The target is a SUI1 domain-containing protein from Dinophyceae: MDFAGFEGGGGFDKSDADSNKVHIRMQQRNGRKSWTTVAGFPESVRLPKTGTVLAVDFDKILRALKKTFKTNGVLIKDAEHGSVIQLQGDIRKEVAEFLIEVTAIITKDKVMVHGA

The starting antibody Fv, with heavy (HC) and light (LC) chains each numbered sequentially: VH: EVQLQESGPSLVKPSQTLSLTCSVTGDNPDIEAISWIRKFPGNKLEYMGYINLLDITAYHPSLKSRISITRDTSKNQHYLQLSSVTTEDTATYYCANRSLKYWGEGTLVTVSA VL: DIVLTQSPATLSVTPGDSVSLSCRASQSISDNLHWYQQKSHESPRLLIKYAYRLMSGIPSRFSGSGSGTDFTLSINSVETEDFGMYFCQQNVGQIYTFGGGTKLEIK

Predicted complex (target, then binder):
Amino acid sequence: MDFAGFEGGGGFDKSDADSNKVHIRMQQRNGRKSWTTVAGFPESVRLPKTGTVLAVDFDKILRALKKTFKTNGVLIKDAEHGSVIQLQGDIRKEVAEFLIEVTAIITKDKVMVHGA
Amino acid sequence: EVQLQESGPSLVKPSQTLSLTCSVTGDNPDIEAISWIRKFPGNKLEYMGYINLLDITAYHPSLKSRISITRDTSKNQHYLQLSSVTTEDTATYYCANRSLKYWGEGTLVTVSA
Amino acid sequence: DIVLTQSPATLSVTPGDSVSLSCRASQSISDNLHWYQQKSHESPRLLIKYAYRLMSGIPSRFSGSGSGTDFTLSINSVETEDFGMYFCQQNVGQIYTFGGGTKLEIK
């Protein structure tokens, strides 16, 4: 799959399948606590006009999410899933809206909110 | 507590570059992506483009050859430049966050000889 | 390119009347439709997000409905502070578009 531009604000596109989507899930770890996870957010963006590849600053995104939702969170780097954002609580819909509107890198059609 | 305020000239001559500044204050991550919107005489609104927290931009197709949106995070300022203006660019210019919840007061820019 | 068509262009009403403002999209936009009020000499004010979500601080006499291509903003018992311009806006892509507006004015 060729490296392609992201129409809604750039993006890194590896295929035409669901692997090009951002997946937002709720996970329960110990029965009383839940976490929201964000997987598949673009690692880089190719600018359509210049072809320049800009790396996505996940630490900046994480800091903004933690401040917006007043919650704890971490960035997990996983060989299989890449950079995964993990936030305390079940805030799947709120996080999806933040990623679409505030980062402006992805569009709603590129986001899958599971179980909501 | 969130405040956005536009500043710049109120009068610009045709063929010049219109340059506006949006000063942003407030402790709210929802203002990390800033949009520019203009309202023409006759109440028509046009979304011009944005810059996000990663300095990625997108522009209205009709403006793409003439527009530049940039920012300076150390100053909490965002900048709009629109080159080769004509009288058809006369409008009230607004900055707003990406979700269009927080708006500046707007600044009228008249393009006239 | 998504075109939003608002109707009517002008509504003349007496305070206390209930009114509905229409916004129609040129293609389906699901619930990606938002409503703004703009009074004279003021900036736009977000009233309703995602077709029906009333923003904090907006009076409950405002409500929104619709999905796909046909959307309605309703005001139950119009008050004098409600007169002004109303715009719909879509956020499907990177570059948003607005409707042409409806002017709500005193009869």

Every structure and binding change here is a computed prediction, not an observation.

## Variant 1

If we mutate HC asparagine 52 to leucine, do we lose predicted affinity?

Yes, it falls sharply. Asn52, in CDR-H2, packs against target Thr103 and hydrogen-bonds to its backbone. Leucine's side chain cannot make that bond, a likely cause, though the variant has no reliable pose to inspect.

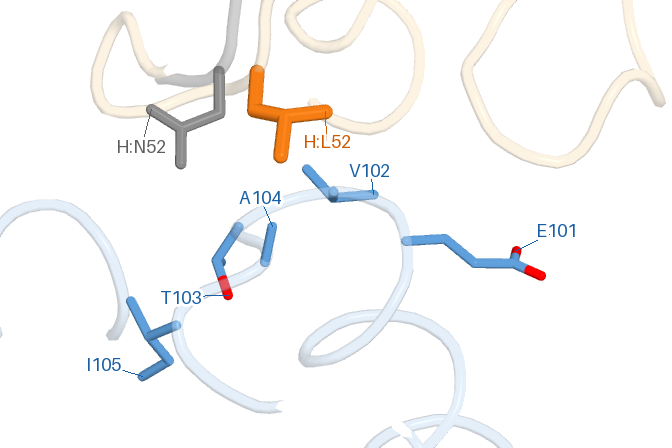
HC asparagine 52 (gray) to leucine (orange), with target Val102, Thr103 and Ala104 in blue. The close-ups each come from a single predicted structure, whose polar contacts are dashed; a bond that most other predictions lack is treated as absent in the text.

## Variant 2

Before we order HC isoleucine 56 to leucine with LC valine 92 to asparagine, is the pair predicted to hurt binding?

No, it is essentially neutral. HC Leu56 keeps target Val45 and trades Ile105 for Leu47, one hydrophobic neighbor for another. LC Val92 only grazes target Thr107, so asparagine gives up little by making no lasting contact. The incumbent, our best design so far, stays.

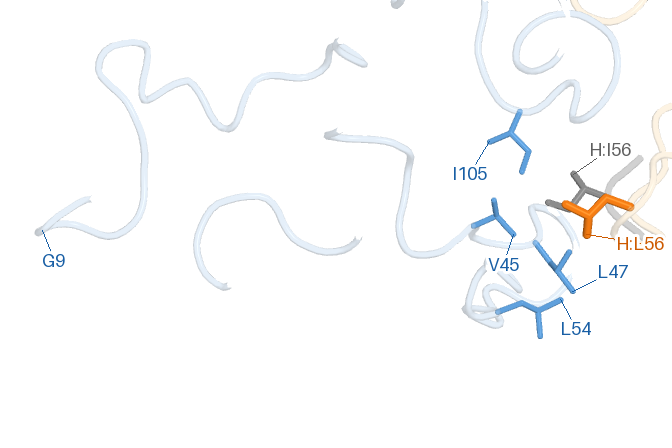
HC isoleucine 56 to leucine, near target Val45, Leu47 and Ile105.

## Variant 3

What is the predicted effect of HC asparagine 52 to tyrosine?

Negative, and strongly so. No dependable pose emerges. Tyrosine can hydrogen-bond, but its hydroxyl probably reaches too far to replace asparagine's bond to target Thr103.

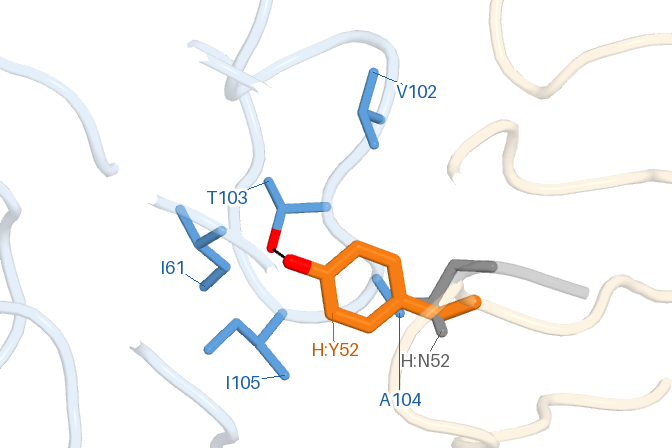
HC asparagine 52 to tyrosine, near target Thr103 and Ala104.

## Variant 4

Do we lose modelled affinity with HC leucine 54 to alanine and HC serine 99 to glycine?

Yes, it falls. Leu54 rests on target Val56 and Asp57, and Ser99, in CDR-H3, on target Glu101. Both mutations plausibly remove packing, but the new pose is uncertain and neither can be singled out.

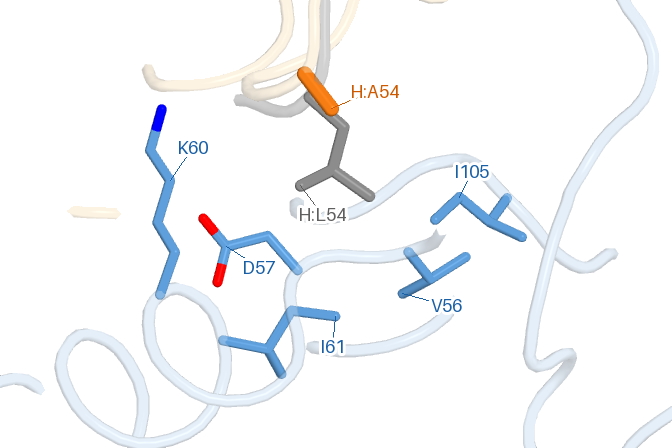
HC leucine 54 to alanine, near target Val56 and Asp57.

## Variant 5

Should we expect HC asparagine 52 to phenylalanine to hurt binding?

Yes, predicted binding suffers badly, again without a trustworthy pose. Together, the three replacements suggest that the backbone of target Thr103 needs a compact polar partner.

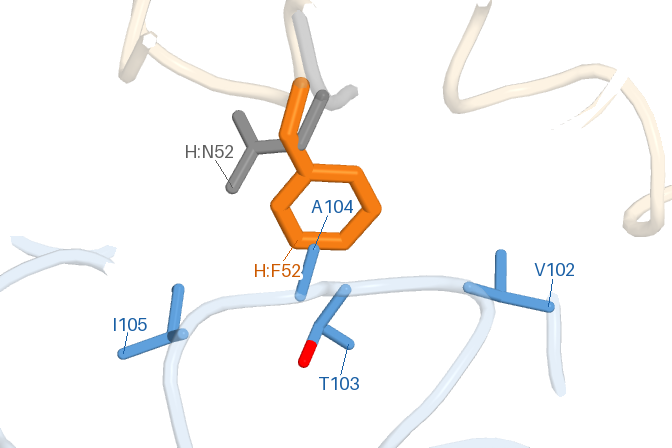
HC asparagine 52 to phenylalanine, overlaid on the earlier pose near target Thr103 and Ala104.

## Variant 6

What does LC valine 92 to tyrosine do to predicted binding?

Very little. Valine's glancing touch on target Thr107 disappears, and the ring finds no stable partner. HC Leu54 also leaves target Val56, at no evident cost. The incumbent stays.

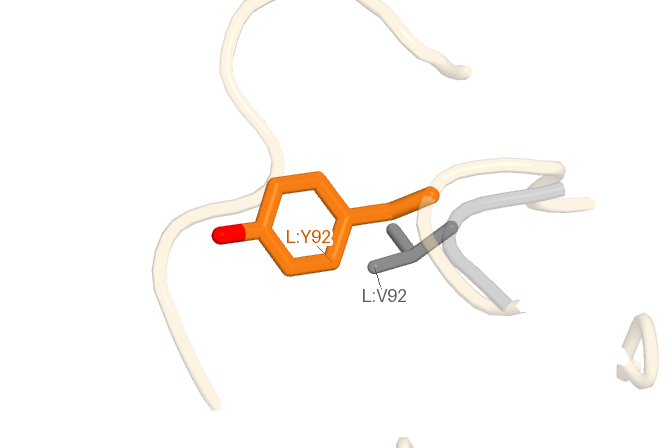
LC valine 92 to tyrosine, with no target residue close enough to show.

## Variant 7

If we mutate LC tyrosine 50 to arginine, does computed affinity drop?

Yes, steeply. Tyr50, in CDR-L2, lies against target Glu97 and hydrogen-bonds to Glu101. Arginine might seem suited to these acids, but LC Lys49 and Arg53 already pair with them. Crowded positive charge or loss of the ring could be responsible; the pose is too uncertain to tell.

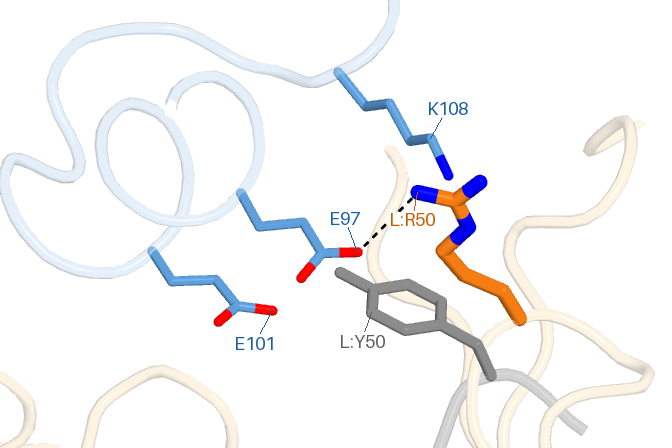
LC tyrosine 50 to arginine, near target Glu97, Glu101 and Lys108.

## Variant 8

Before we order HC leucine 53 to phenylalanine with LC glutamine 94 to leucine, are they predicted to hurt binding?

No, they help greatly, and this becomes the incumbent. HC Leu53 packs on target Lys60 and Thr103. Phe53 loses a backbone hydrogen bond to Lys60 but extends the packing to Ile61 and Ile105. LC Gln94 brushes target Ala104, while Leu94 has no lasting contact.

The pose shifts: HC Asn28 gains a hydrogen bond to target Thr68, and HC Asp27 loses its salt bridge to target Lys67. The ring's wider hydrophobic reach is a plausible explanation, though the mutations come together.

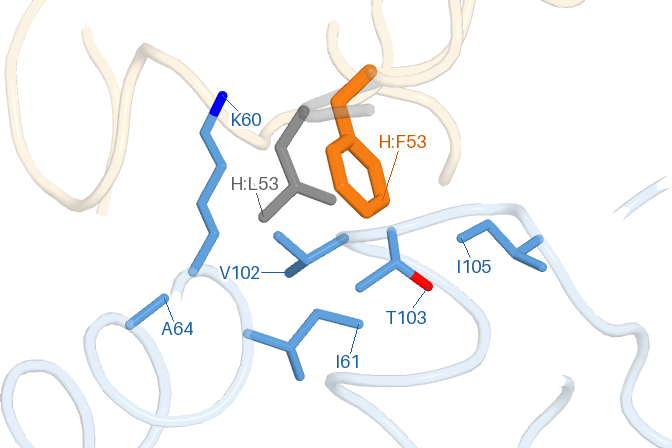
HC leucine 53 to phenylalanine, near target Lys60, Ile61, Thr103 and Ile105.

## Variant 9

What is the predicted effect of HC asparagine 28 to phenylalanine with HC isoleucine 56 to threonine?

Negative. Asn28, in CDR-H1, contacts target Ala64 and bonds to Thr68; phenylalanine packs on Lys67 and Thr68 without that bond. Ile56 now rests on target Val45 and Leu47, whereas the smaller, polar threonine merely skims Leu47. Either loss could matter, as could the accompanying pose shift.

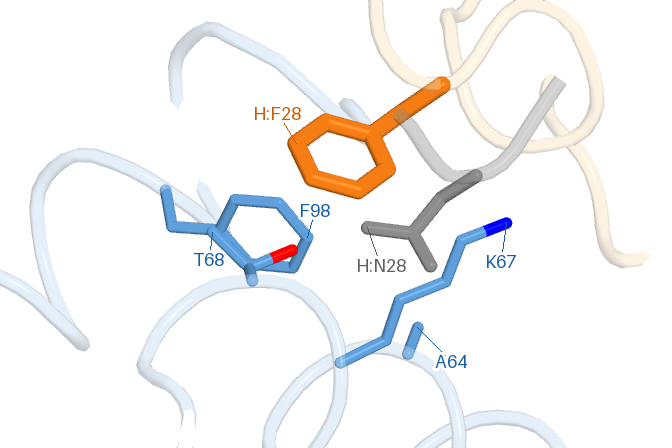
HC asparagine 28 to phenylalanine, near target Ala64, Lys67 and Thr68.

## Variant 10

If we make HC phenylalanine 53 to leucine and LC arginine 53 to threonine, do we lose predicted affinity?

Yes, it declines. In a shifted pose, HC Leu53 keeps target Thr103 but lets go of Lys60, Ile61 and Ile105. LC Thr53 lacks arginine's salt bridge to target Glu97. Lost packing and lost charge pairing may both contribute.

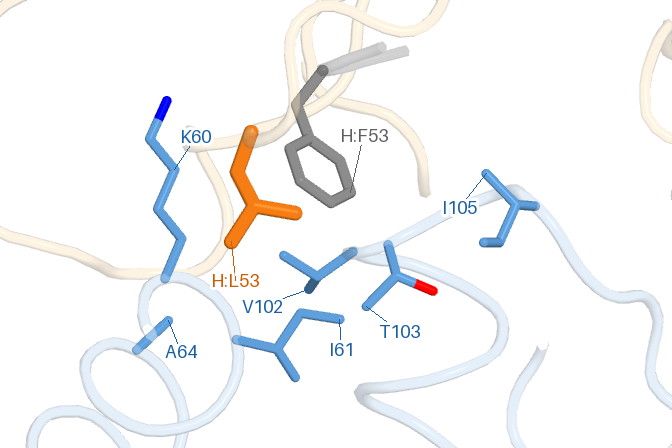
HC phenylalanine 53 to leucine, near target Lys60, Ile61, Thr103 and Ile105.

## Variant 11

Is LC glycine 93 to glutamate expected to hurt binding?

No, it helps in the prediction and joins the incumbent. Gly93, in CDR-L3, has no stable contact, and glutamate only grazes target Thr107, so the benefit may be indirect. The pose shifts: HC Asp30 pairs with target Lys67, HC Ile31 reaches target Phe98, and HC Tyr50 bonds to the backbone of target Ala104. HC Asn28 gives up its bond to target Thr68.

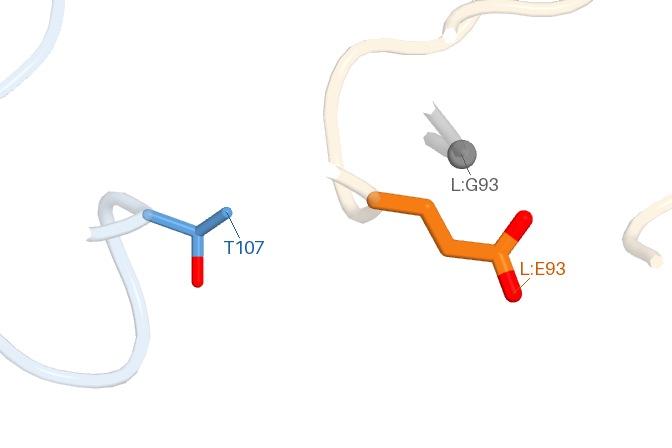
LC glycine 93 to glutamate, near target Thr107.

## Variant 12

How does LC asparagine 32 to glutamate affect modelled binding?

Negatively. In CDR-L1, asparagine's faint touch on target Lys108 becomes packing, but no salt bridge forms despite the opposite charges. Elsewhere, HC Lys64 gains target Pro48 and HC Ile31 loses target Phe98. These contacts do not clearly explain the decline.

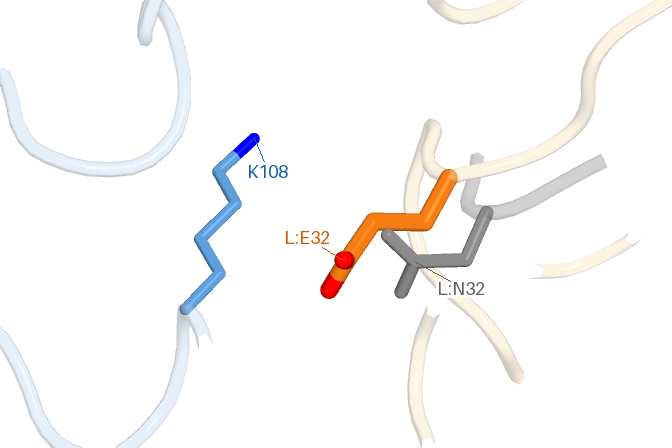
LC asparagine 32 to glutamate, near target Lys108.

## Variant 13

Do we lose computed affinity with HC phenylalanine 53 to leucine and LC leucine 94 to glutamine?

Yes, a great deal. HC Phe53 now nestles among target Lys60, Ile61, Ala64, Phe98, Val102 and Thr103. Leucine retains just the Thr103 packing and a backbone bond to Lys60. LC Leu94 now packs on target Thr107, which glutamine only brushes. The ring appears to fill a hydrophobic hollow, though its contribution is still not isolated.

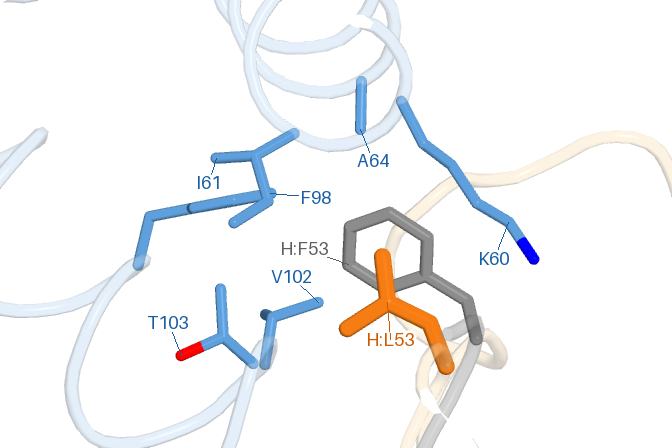
HC phenylalanine 53 to leucine, near target Ile61, Ala64, Phe98 and Val102.

## Variant 14

Before we order HC glutamate 32 to glycine with LC asparagine 91 to serine, should we expect binding to suffer?

No, the prediction is about level, and the incumbent stays. HC Glu32 has no lasting contact, and glycine just skims target Val102. Either residue at LC 91 only grazes target Thr107. HC Asp30 and Ile31 lose contacts without a clear penalty.

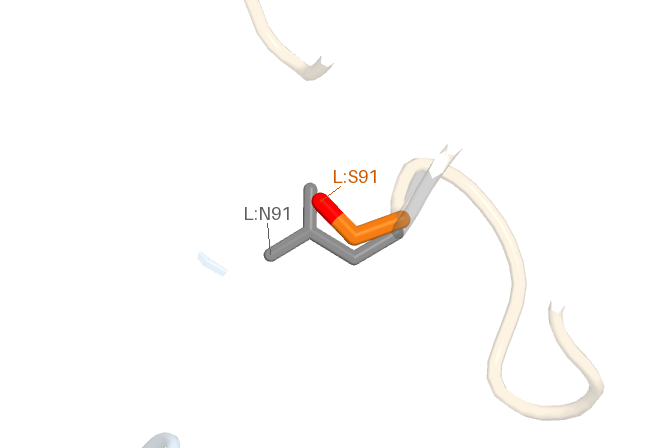
LC asparagine 91 to serine, with the old binder overlaid on the new pose and no target residue close enough to show.

## Variant 15

What is the predicted effect of HC aspartate 30 to serine with LC asparagine 91 to serine?

Neutral, so neither is kept. HC Ser30 forfeits the salt bridge to target Lys67, while LC Ser91 still brushes target Thr107. The bridge seems dispensable, perhaps because water competes for its charges.

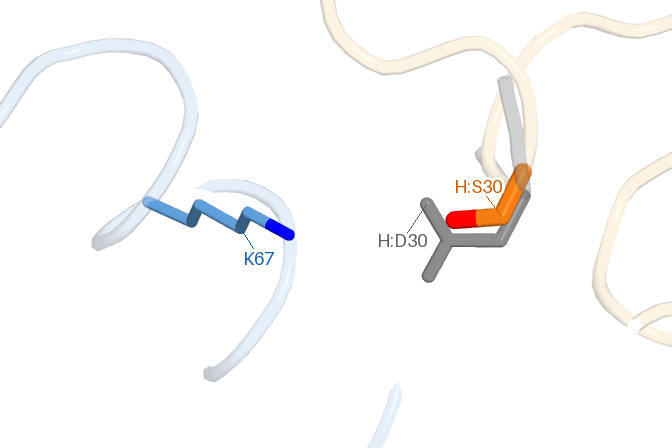
HC aspartate 30 to serine, near target Lys67.

## Variant 16

If we make HC isoleucine 31 to lysine and HC threonine 57 to isoleucine, does predicted affinity fall?

Yes, markedly. Ile31 packs on target Ala64 and Phe98, whereas lysine only skims Thr68 and Val102. Ile57 firms up threonine's light contact with target Pro48, and HC Asp30 loses its salt bridge. Variants 14 and 15 tolerate losing those Ile31 contacts, so a positive charge near this hydrophobic patch is a likelier problem, though Ile57 may contribute.

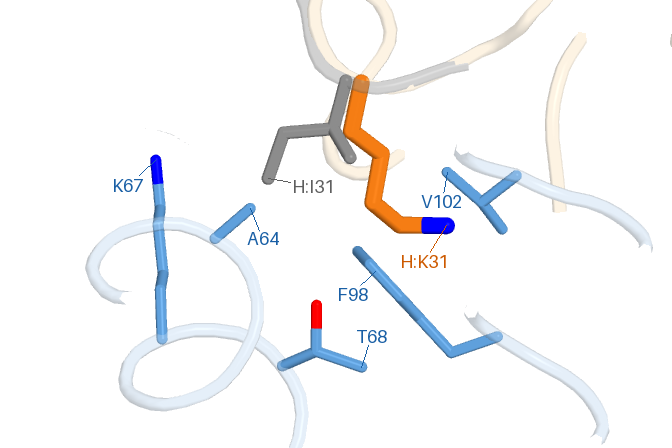
HC isoleucine 31 to lysine, near target Ala64, Lys67, Phe98 and Val102.

## Variant 17

Before we order LC asparagine 91 to serine with LC valine 92 to alanine, are they predicted to hurt binding?

No, they help, and both join the incumbent. Both positions graze target Thr107 before and after, and alanine drops valine's faint touch on target Asp109. The contacts do not explain the gain. Ser91 also appears in two neutral pairs, but Ala92 is never tested alone, so the credit belongs to the combination.

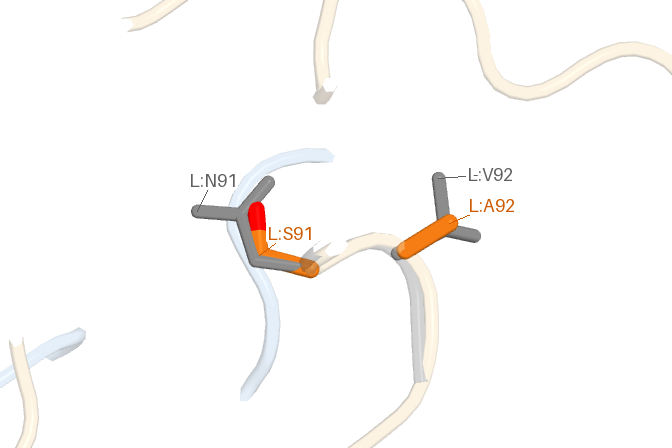
LC asparagine 91 to serine and valine 92 to alanine, with no target residue close enough to show.

## What the predictions favor

Variant 17 is the best overall, with a confidently modelled interface and far better predicted binding than the start. It carries HC Phe53 and LC Ser91, Ala92, Glu93 and Leu94.

Its sequence is: VH: EVQLQESGPSLVKPSQTLSLTCSVTGDNPDIEAISWIRKFPGNKLEYMGYINFLDITAYHPSLKSRISITRDTSKNQHYLQLSSVTTEDTATYYCANRSLKYWGEGTLVTVSA VL: DIVLTQSPATLSVTPGDSVSLSCRASQSISDNLHWYQQKSHESPRLLIKYAYRLMSGIPSRFSGSGSGTDFTLSINSVETEDFGMYFCQQSAELIYTFGGGTKLEIK

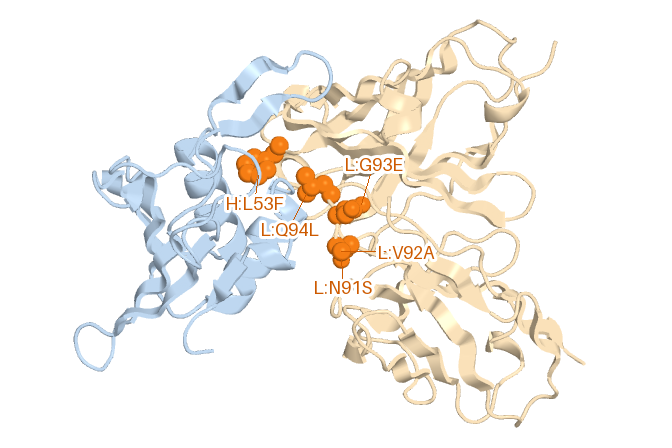
The final complex, with the target pale blue, the binder pale orange and the changed side chains as orange spheres.

The predictions favor a compact hydrogen-bonding asparagine at HC 52, facing target Thr103, beside an aromatic ring at HC 53 that reaches target Ile61, Ala64, Phe98 and Val102. Hydrophobic side chains appear to suit HC 31, 54 and 56, as well as LC 94, which finally rests on target Ile105, Ile106 and Thr107. Tyrosine is preferred to arginine at LC 50, and the final model keeps salt bridges from LC Lys49 to target Glu101 and LC Asp31 to target Lys108. At the edge, small residues at LC 91 and 92 and glutamate at LC 93 are favored despite little direct contact.

The predictions argue against bulky replacements at HC 52 and, less certainly, against lysine at HC 31 or trimming HC 53, 54 and 56. They also discourage adding a charge simply because an opposite one lies nearby, as with arginine at LC 50 and glutamate at LC 32.